A phenylalanine on a helix of the target, a protein adenylyltransferase, marks the site where a nanobody is modelled to bind. Beside it lie a glutamate and a loop carrying isoleucine and proline.

Target sequence: MSVQIDIPKEKISEFCKKHGINKLMLFGSVLRSDFSEESDVDILVEFDSESIPTYFELSAMQDELSSILGRKVDLRTPNELSHYFRERVMTEAVVQYHAG

Starting nanobody: EVQLVESGGGVVQPGGSLRLSCAASGFTFSKNYMYWYRQAAGIERELIASISGKGGTVYVDSVKGRFTISRDNSENTMYLQMNSLRAEDTGLYYCAKNKPGAEPEDTEDDDNYYWGQGTLVTVSS

Predicted structure:
């Protein structure tokens, strides 16, 4: 599996720091050769706060990431993944940002 | 225990400005998202702005460009600078934080938040 798009690392780092994101990962088709110009970019985030942000923030972050990447982003947290999918996704996901 | 105390509300004319404060205690302020909500008479509370522990902000469209949320983690205080106020901004303004362990789908339920008492903002027409 390999990342099928170029990631603007500086912009992603600034985004993650601003929003208190501890880790940002790619998963899904963006890691496979069947990824196309029409595919959404599936992104998984973990936060460094004692609570998870609301859907309000997640929706705004999704829109901001979509602008940064120039593609539609589907933003998820680990707890939003089904129990079975969560374990596999967490194993296969490719880290793009990890706080220090 | 968690305590949130709002202040700074008052009466202002349209186009005017107010600055609200929220003094927080009983939790690690810098590790928590903080929120401003408002409630007009007879309406459910609505989220208007949030701020991450690191200062990242999100606003609803109706207040973008007019309101600025900020925080001072050394003083455990959150602020809302409200400019270009309109009659529709009239209401009780609440500061809030999520309870520990809340999930995004749980955040639509008022019972998953700690709330302040509110501070009244009246924009007279």
């Amino acid at each position: 599996m390999s990342v099928q798009i170029d990631i603007p690392k500086e912009k992603i780092s600034e985004f993650c720091k601003k929003h208190g994101i501890n880790k940002l990962m790619l998963f899904g088709s963006v890691l496979r050769s069947d990824f196309s110009e029409e595919s959404d970019v599936d992104i998984l985030v973990e936060f460094d706060s004692e609570s998870i942000p609301t859907y309000f923030e997640l929706s705004a972050m999704q829109d901001e990431l979509s602008s940064i990447l120039g593609r539609k982003v589907d933003l998820r947290t680990p707890n939003e993944l089904s129990h079975y999918f969560r374990e596999r996704v967490m194993t296969e996901a490719v880290v793009q940002y990890h706080a220090g | 225990e968690v305590q949130l105390v709002e202040s700074g509300g008052g009466v202002v004319q349209p186009g005017g400005s107010l600055r609200l404060s929220c003094a927080a205690s009983g939790f690690t302020f810098s590790k928590n998202y903080m929120y401003w909500y408002r409630q007009a008479a007879g309406i459910e509370r609505e989220l208007i702005a949030s701020i991450s522990g690191k200062g990242g902000t999100v606003y609803v469209d109706s207040v973008k460009g007019r309101f600025t949320i900020s925080r001072d983690n050394s003083e455990n205080t959150m602020y809302l600078q409200m400019n270009s106020l309109r009659a529709e901004d009239t209401g009780l303004y609440y500061c809030a934080k999520n309870k520990p362990g809340a999930e995004p789908e749980d955040t639509e339920d008022d019972d998953n938040y700690y709330w302040g008492q509110g501070t009244l903002v009246t924009v007279s027409s």

All structures and changes in binding here come from computation, not measurement. Residues are numbered sequentially along each chain, not by an antibody scheme. At the outset, binder L47, V58 and V60 surround that phenylalanine, target F56. Each mutant is made from the baseline, the best design so far.

Binder E103, in CDR3, hydrogen-bonds to target N79. Which way does E103->I move binding?

Downward: predicted binding deteriorates. The mutant cannot be placed reliably on the target, so its contacts offer no explanation.

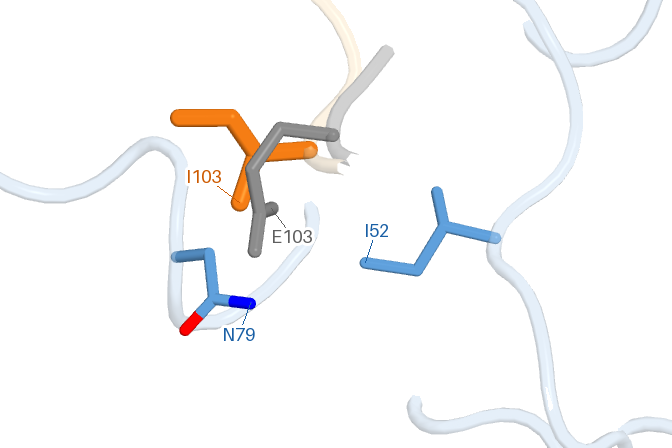
E103->I near target I52 and N79, with the old side chain gray, the new one orange and target residues blue. Throughout, dashed lines are the polar contacts of just the one model drawn; the text follows the consensus of the predictions, so the two can differ.

Binder Y35, in CDR1, lies against target T54 and hydrogen-bonds to target E57. Does Y35->G reduce binding?

No, predicted binding holds, and the baseline stays. Glycine makes no lasting contact, but binder Y33 gains a backbone hydrogen bond to target S51, which may compensate.

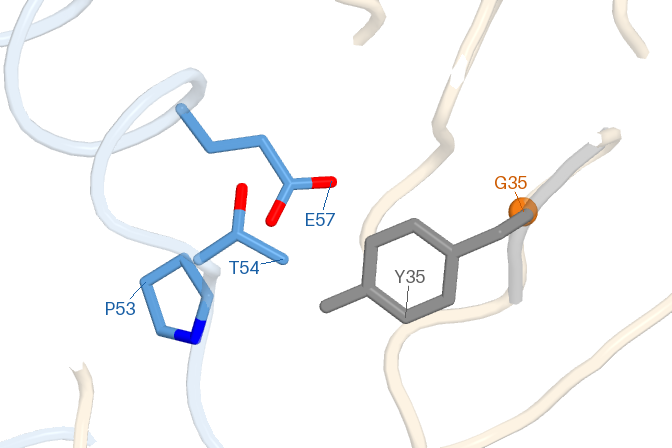
Y35->G near target P53, T54 and E57.

Binder G56, in CDR2, shares a backbone hydrogen bond with target K18, while binder P104, in CDR3, touches target I52, Y55 and L58. Is G56->Y/P104->I worth making?

Probably not; binding is predicted to fall. No dependable pose emerges, and neither substitution can be blamed alone.

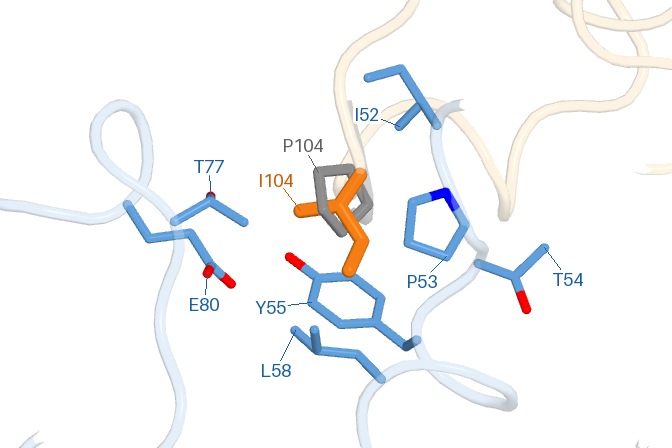
P104->I near target I52, P53, Y55 and L58.

Binder K54, in CDR2, grazes target K17, K18, G20 and D48, and binder E105, in CDR3, rests on target Y55. In which direction does K54->G/E105->F shift binding?

Sharply upward in the prediction, making this the baseline. Binder G54 forms a backbone hydrogen bond with target K18. Binder F105 forms another with target Y55 and lies against target P53 and T54. Glycine may let CDR2 approach more closely while the ring covers nonpolar surface, but their contributions cannot be separated.

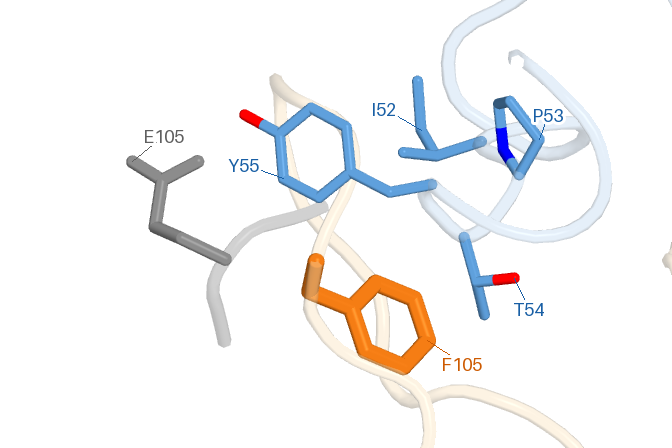
E105->F near target I52, P53, T54 and Y55, with the old binder laid onto the new pose.

Binder G55 and G56 now only brush target K18, with G56 also skimming target H19. Does G55->A/G56->L weaken binding?

Yes, predicted binding drops steeply. There is no reliable pose to inspect, though this glycine-rich turn may lack room for side chains.

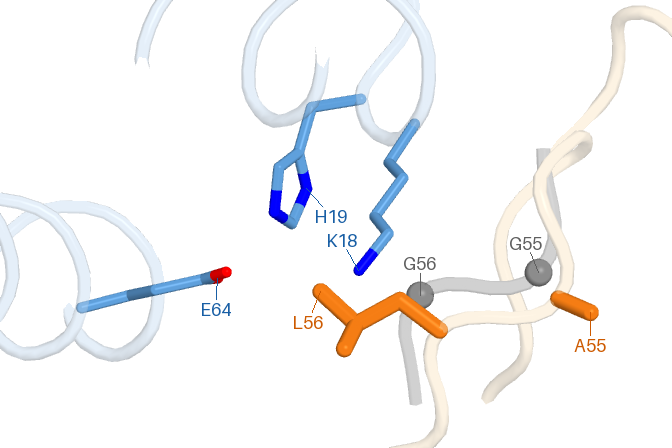
G55->A/G56->L near target K18, H19 and E64.

In CDR3, binder N98 hydrogen-bonds to the backbone of target I52, and binder D106 hardly reaches target Y55. Would N98->L/D106->W pay off?

Probably not; weaker binding is expected. Leucine settles against target I52, but tryptophan remains marginal, and binder F105 loses its backbone bond to target Y55. Either substitution may be displacing the loop.

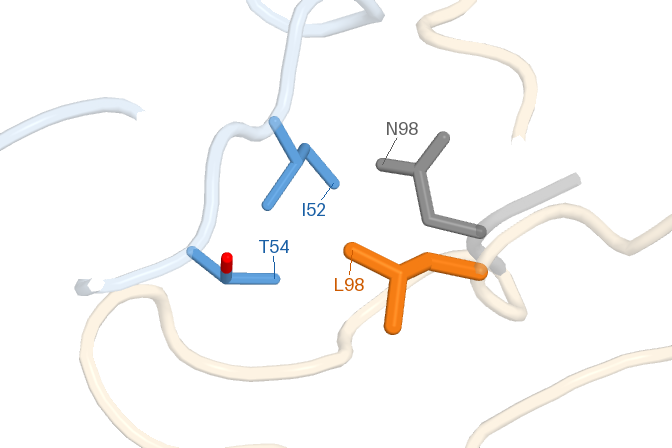
N98->L near target I52 and T54.

Binder P104 now contacts target P53, Y55 and T77. What does P104->I alone do to binding?

Predicted binding declines. Isoleucine reaches target P53, T54, Y55 and L58, but binder K31 loses its salt bridge to target E50, and binder G54 its bond to target K18. Proline's rigidity may help position the wider interface.

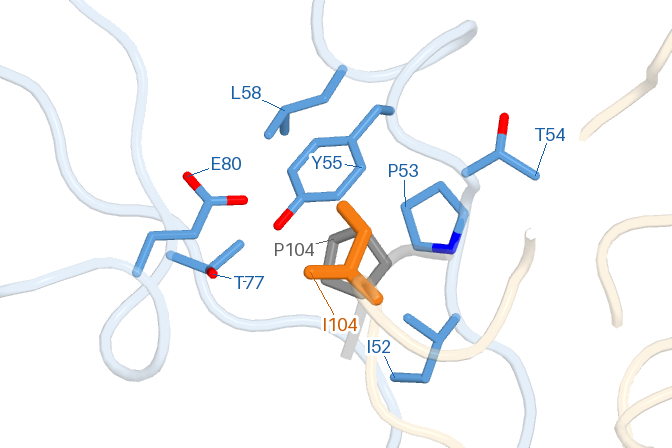
P104->I near target P53, T54, Y55, L58 and T77.

Binder S52, in CDR2, hydrogen-bonds to the backbone of target K18. Does S52->W cost any binding?

No, computed binding is about level, and the baseline is unchanged. Tryptophan spreads over target H19, G20, D48 and S49, but the serine's bond and binder K31's salt bridge disappear. The gains and losses plausibly cancel.

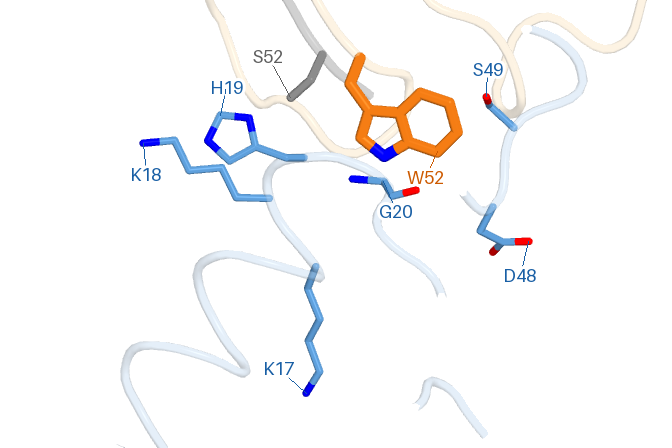
S52->W near target K18, H19, G20, D48 and S49.

Binder G53, in CDR2, makes only glancing contact with target K18. Is G53->A worthwhile?

Probably not; a large loss of binding is predicted. Alanine adds almost no contact, while binder K31 loses its packing and salt bridge with target E50. The turn may need a backbone shape that glycine adopts most easily.

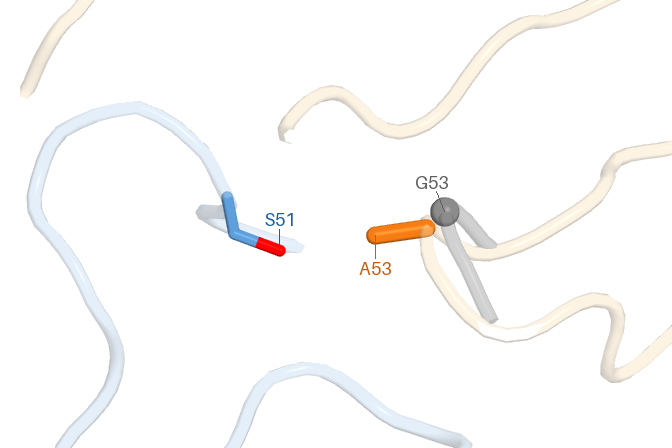
G53->A near target S51.

Binder E103 still hydrogen-bonds to target N79. Which way does E103->I move binding on the present baseline?

Upward: predicted binding improves, and the substitution is kept. Isoleucine meets target F47, I52 and P53 while its backbone bonds to target N79. The same substitution hurt the starting design, so K54->G/E105->F has probably brought this hydrophobic patch within reach.

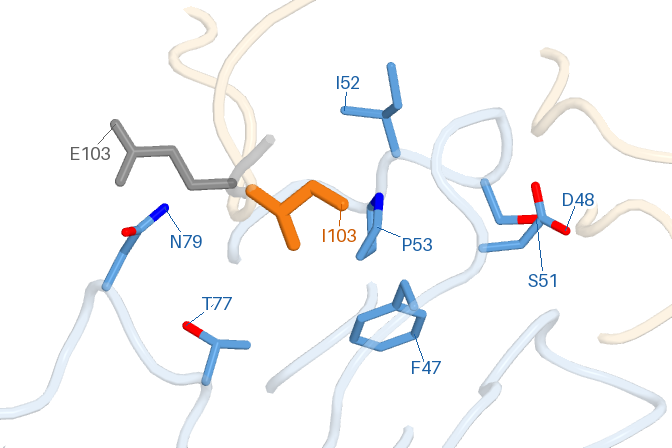
E103->I near target F47, I52, P53 and N79.

Binder V58, in CDR2, sits against target F56, E57 and A60. Does V58->T lower binding?

Yes, according to the prediction. Threonine keeps target F56 and A60 but loses E57, and binder G54's backbone bond goes too. Although similar in size to the methyl it replaces, a hydroxyl probably suits this largely nonpolar spot less well.

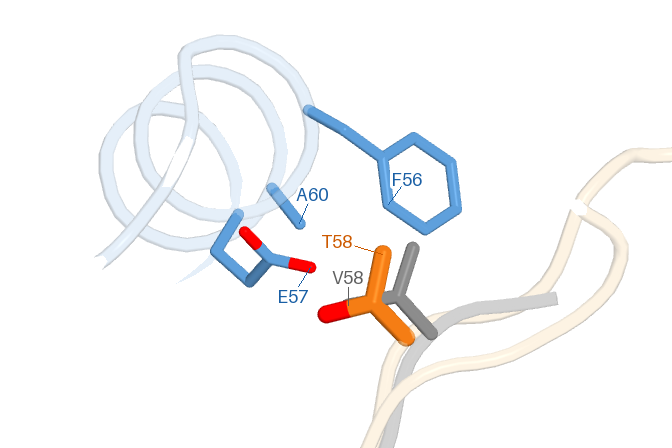
V58->T near target F56, E57 and A60.

Binder N98 now both touches target I52 and bonds to its backbone. Is N98->I worth trying?

Probably, yes. A large gain is predicted, and this becomes the baseline. Isoleucine gives up the hydrogen bond and nestles against target I52 and T54. Binder P104 picks up target F47 and P53, while binder I103 releases target F47 and I52. A branched hydrophobic side chain seems to seat CDR3 better. The earlier leucine differs in shape and came with D106->W, so it is no clean comparison.

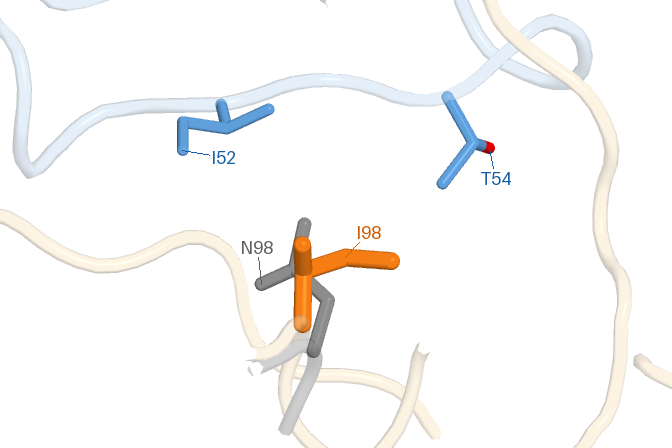
N98->I near target I52 and T54.

Binder F105 now lies among target F47, P53, L58, M61, L75 and T77, and binder E108, also in CDR3, bonds to the backbone of target F56. Where does F105->E/E108->G take binding?

Downward, in the model. Glutamate contacts only target Y55, and glycine holds nothing steadily. Vacating the hydrophobic pocket, where a charge would be costly to bury, is the likely cause, though the substitutions are not tested separately.

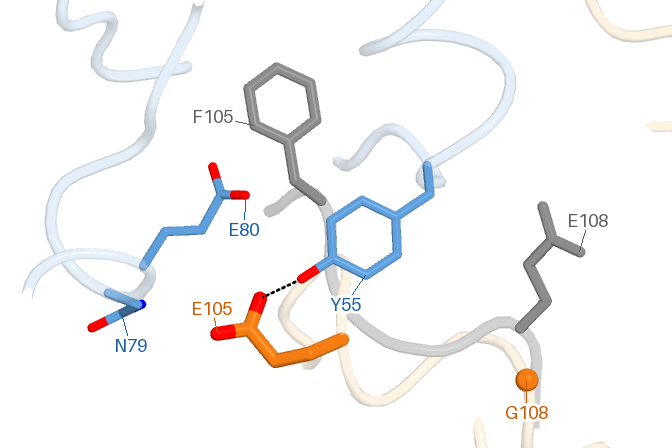
F105->E/E108->G near target Y55, N79 and E80, with the old binder laid onto the new pose.

Binder P104 has come to rest on target F47, I52 and P53. Does P104->I reduce binding in this setting?

Yes, the predicted loss is large. Isoleucine again lies on target P53, T54, Y55 and L58, and binder K31 loses salt bridges to target D48 and E50. As before, hydrophobic bulk seems unable to replace proline's constraint on the loop.

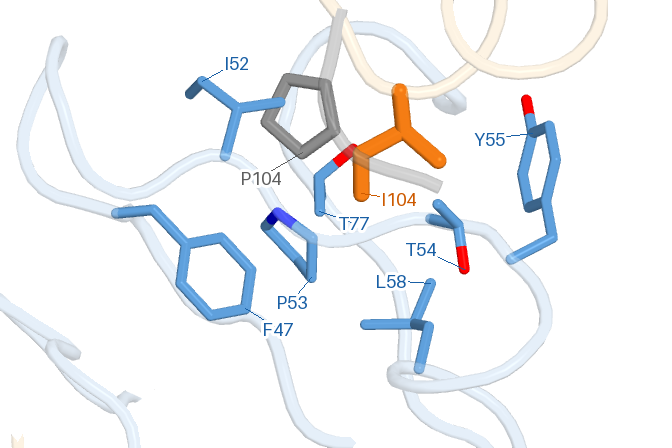
P104->I near target F47, I52, P53, Y55 and L58.

Binder Y33, in CDR1, bonds to the backbone of target H19 and touches target H19, S51, I52, P53, E57 and M61. Is Y33->W a useful exchange?

Probably not; binding is expected to fall sharply. Tryptophan bonds to the backbone of target S51 instead and loses target H19 and I52. Tyrosine's hydroxyl-tipped ring apparently bridges two parts of the site in a way the indole cannot.

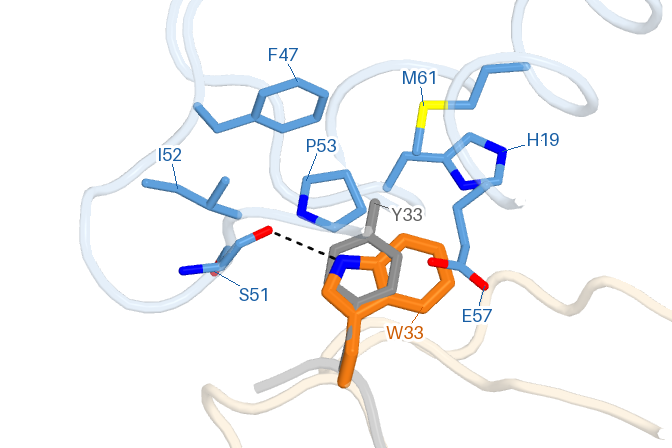
Y33->W near target H19, S51, I52, P53, E57 and M61.

In CDR1, binder T28 hydrogen-bonds to target E50, and binder Y35 to target E57 and the backbone of T54. How does binding respond to T28->K/Y35->W?

It is predicted to deteriorate. Lysine forms a salt bridge with target E50, but binder K31 loses its own. Tryptophan keeps the bond to target E57 but not that to T54. One salt bridge may simply replace another while the larger ring disturbs nearby packing; neither effect is isolated.

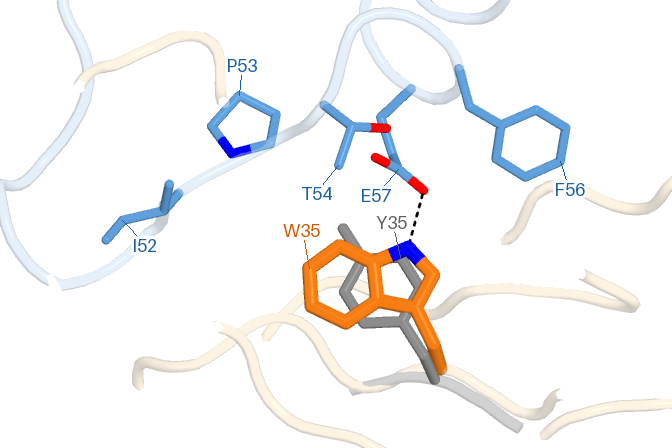
Y35->W near target T54, F56 and E57.

Binder G54 shares a backbone hydrogen bond with target K18. Does G54->Y diminish binding?

Yes, greatly, in the prediction. Tyrosine leans on target K18, but the backbone bond is gone. The original lysine also lacks it, suggesting that glycine best allows the required geometry.

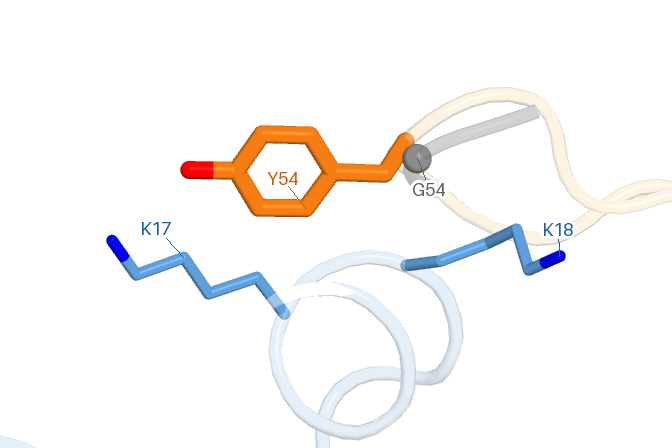
G54->Y near target K17 and K18.

Binder E108 hydrogen-bonds to the backbone of target F56. Is E108->W worth it?

Not for binding; little change is expected, and the baseline stands. Tryptophan trades that bond for contact with target T54, while binder I98 loses target I52. The exchange appears roughly even.

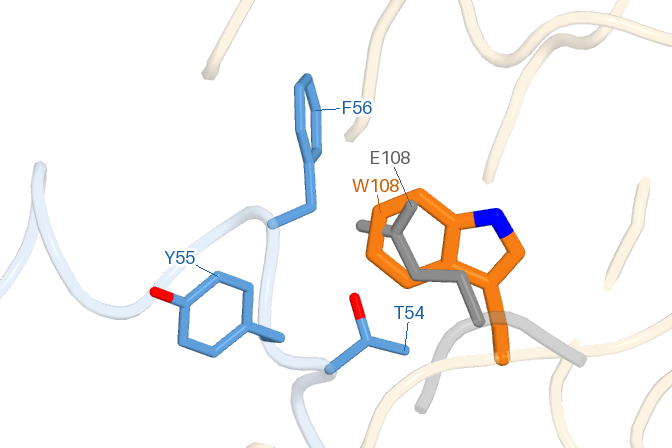
E108->W near target T54, Y55 and F56.

The best design overall carries K54->G/N98->I/E103->I/E105->F and is predicted to bind far better than the start, with a confidently modelled interface.

Final nanobody: EVQLVESGGGVVQPGGSLRLSCAASGFTFSKNYMYWYRQAAGIERELIASISGGGGTVYVDSVKGRFTISRDNSENTMYLQMNSLRAEDTGLYYCAKIKPGAIPFDTEDDDNYYWGQGTLVTVSS

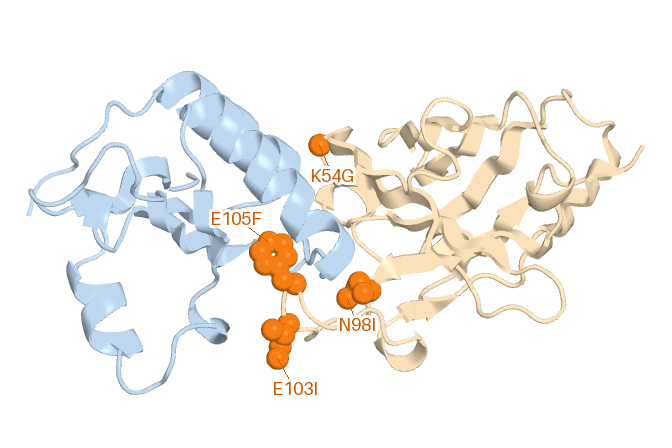
The final complex, with the target pale blue, the binder pale orange and side chains that differ from the start as orange spheres.

The predictions favor a hydrophobic CDR3 against the surface around target F47, I52 and P53: isoleucine at binder position 98, proline at 104 and phenylalanine at 105, although that phenylalanine is only ever changed alongside another residue. Isoleucine at 103 helps only once K54->G/E105->F is present. Elsewhere on the binder, they favor Y33 spanning the site, nonpolar V58 joining L47 and V60 around target F56, and glycines at 53 and 54 beside target K18. Binder K31 pairs with target D48 and E50, and many poorer mutants lose the latter salt bridge.

The changes to avoid are adding side chains to the CDR2 glycine turn, exchanging binder P104 for isoleucine, enlarging Y33 and making V58 polar. Tryptophan at binder position 52 or 108 is tolerated, as is glycine at 35, but none brings a predicted gain.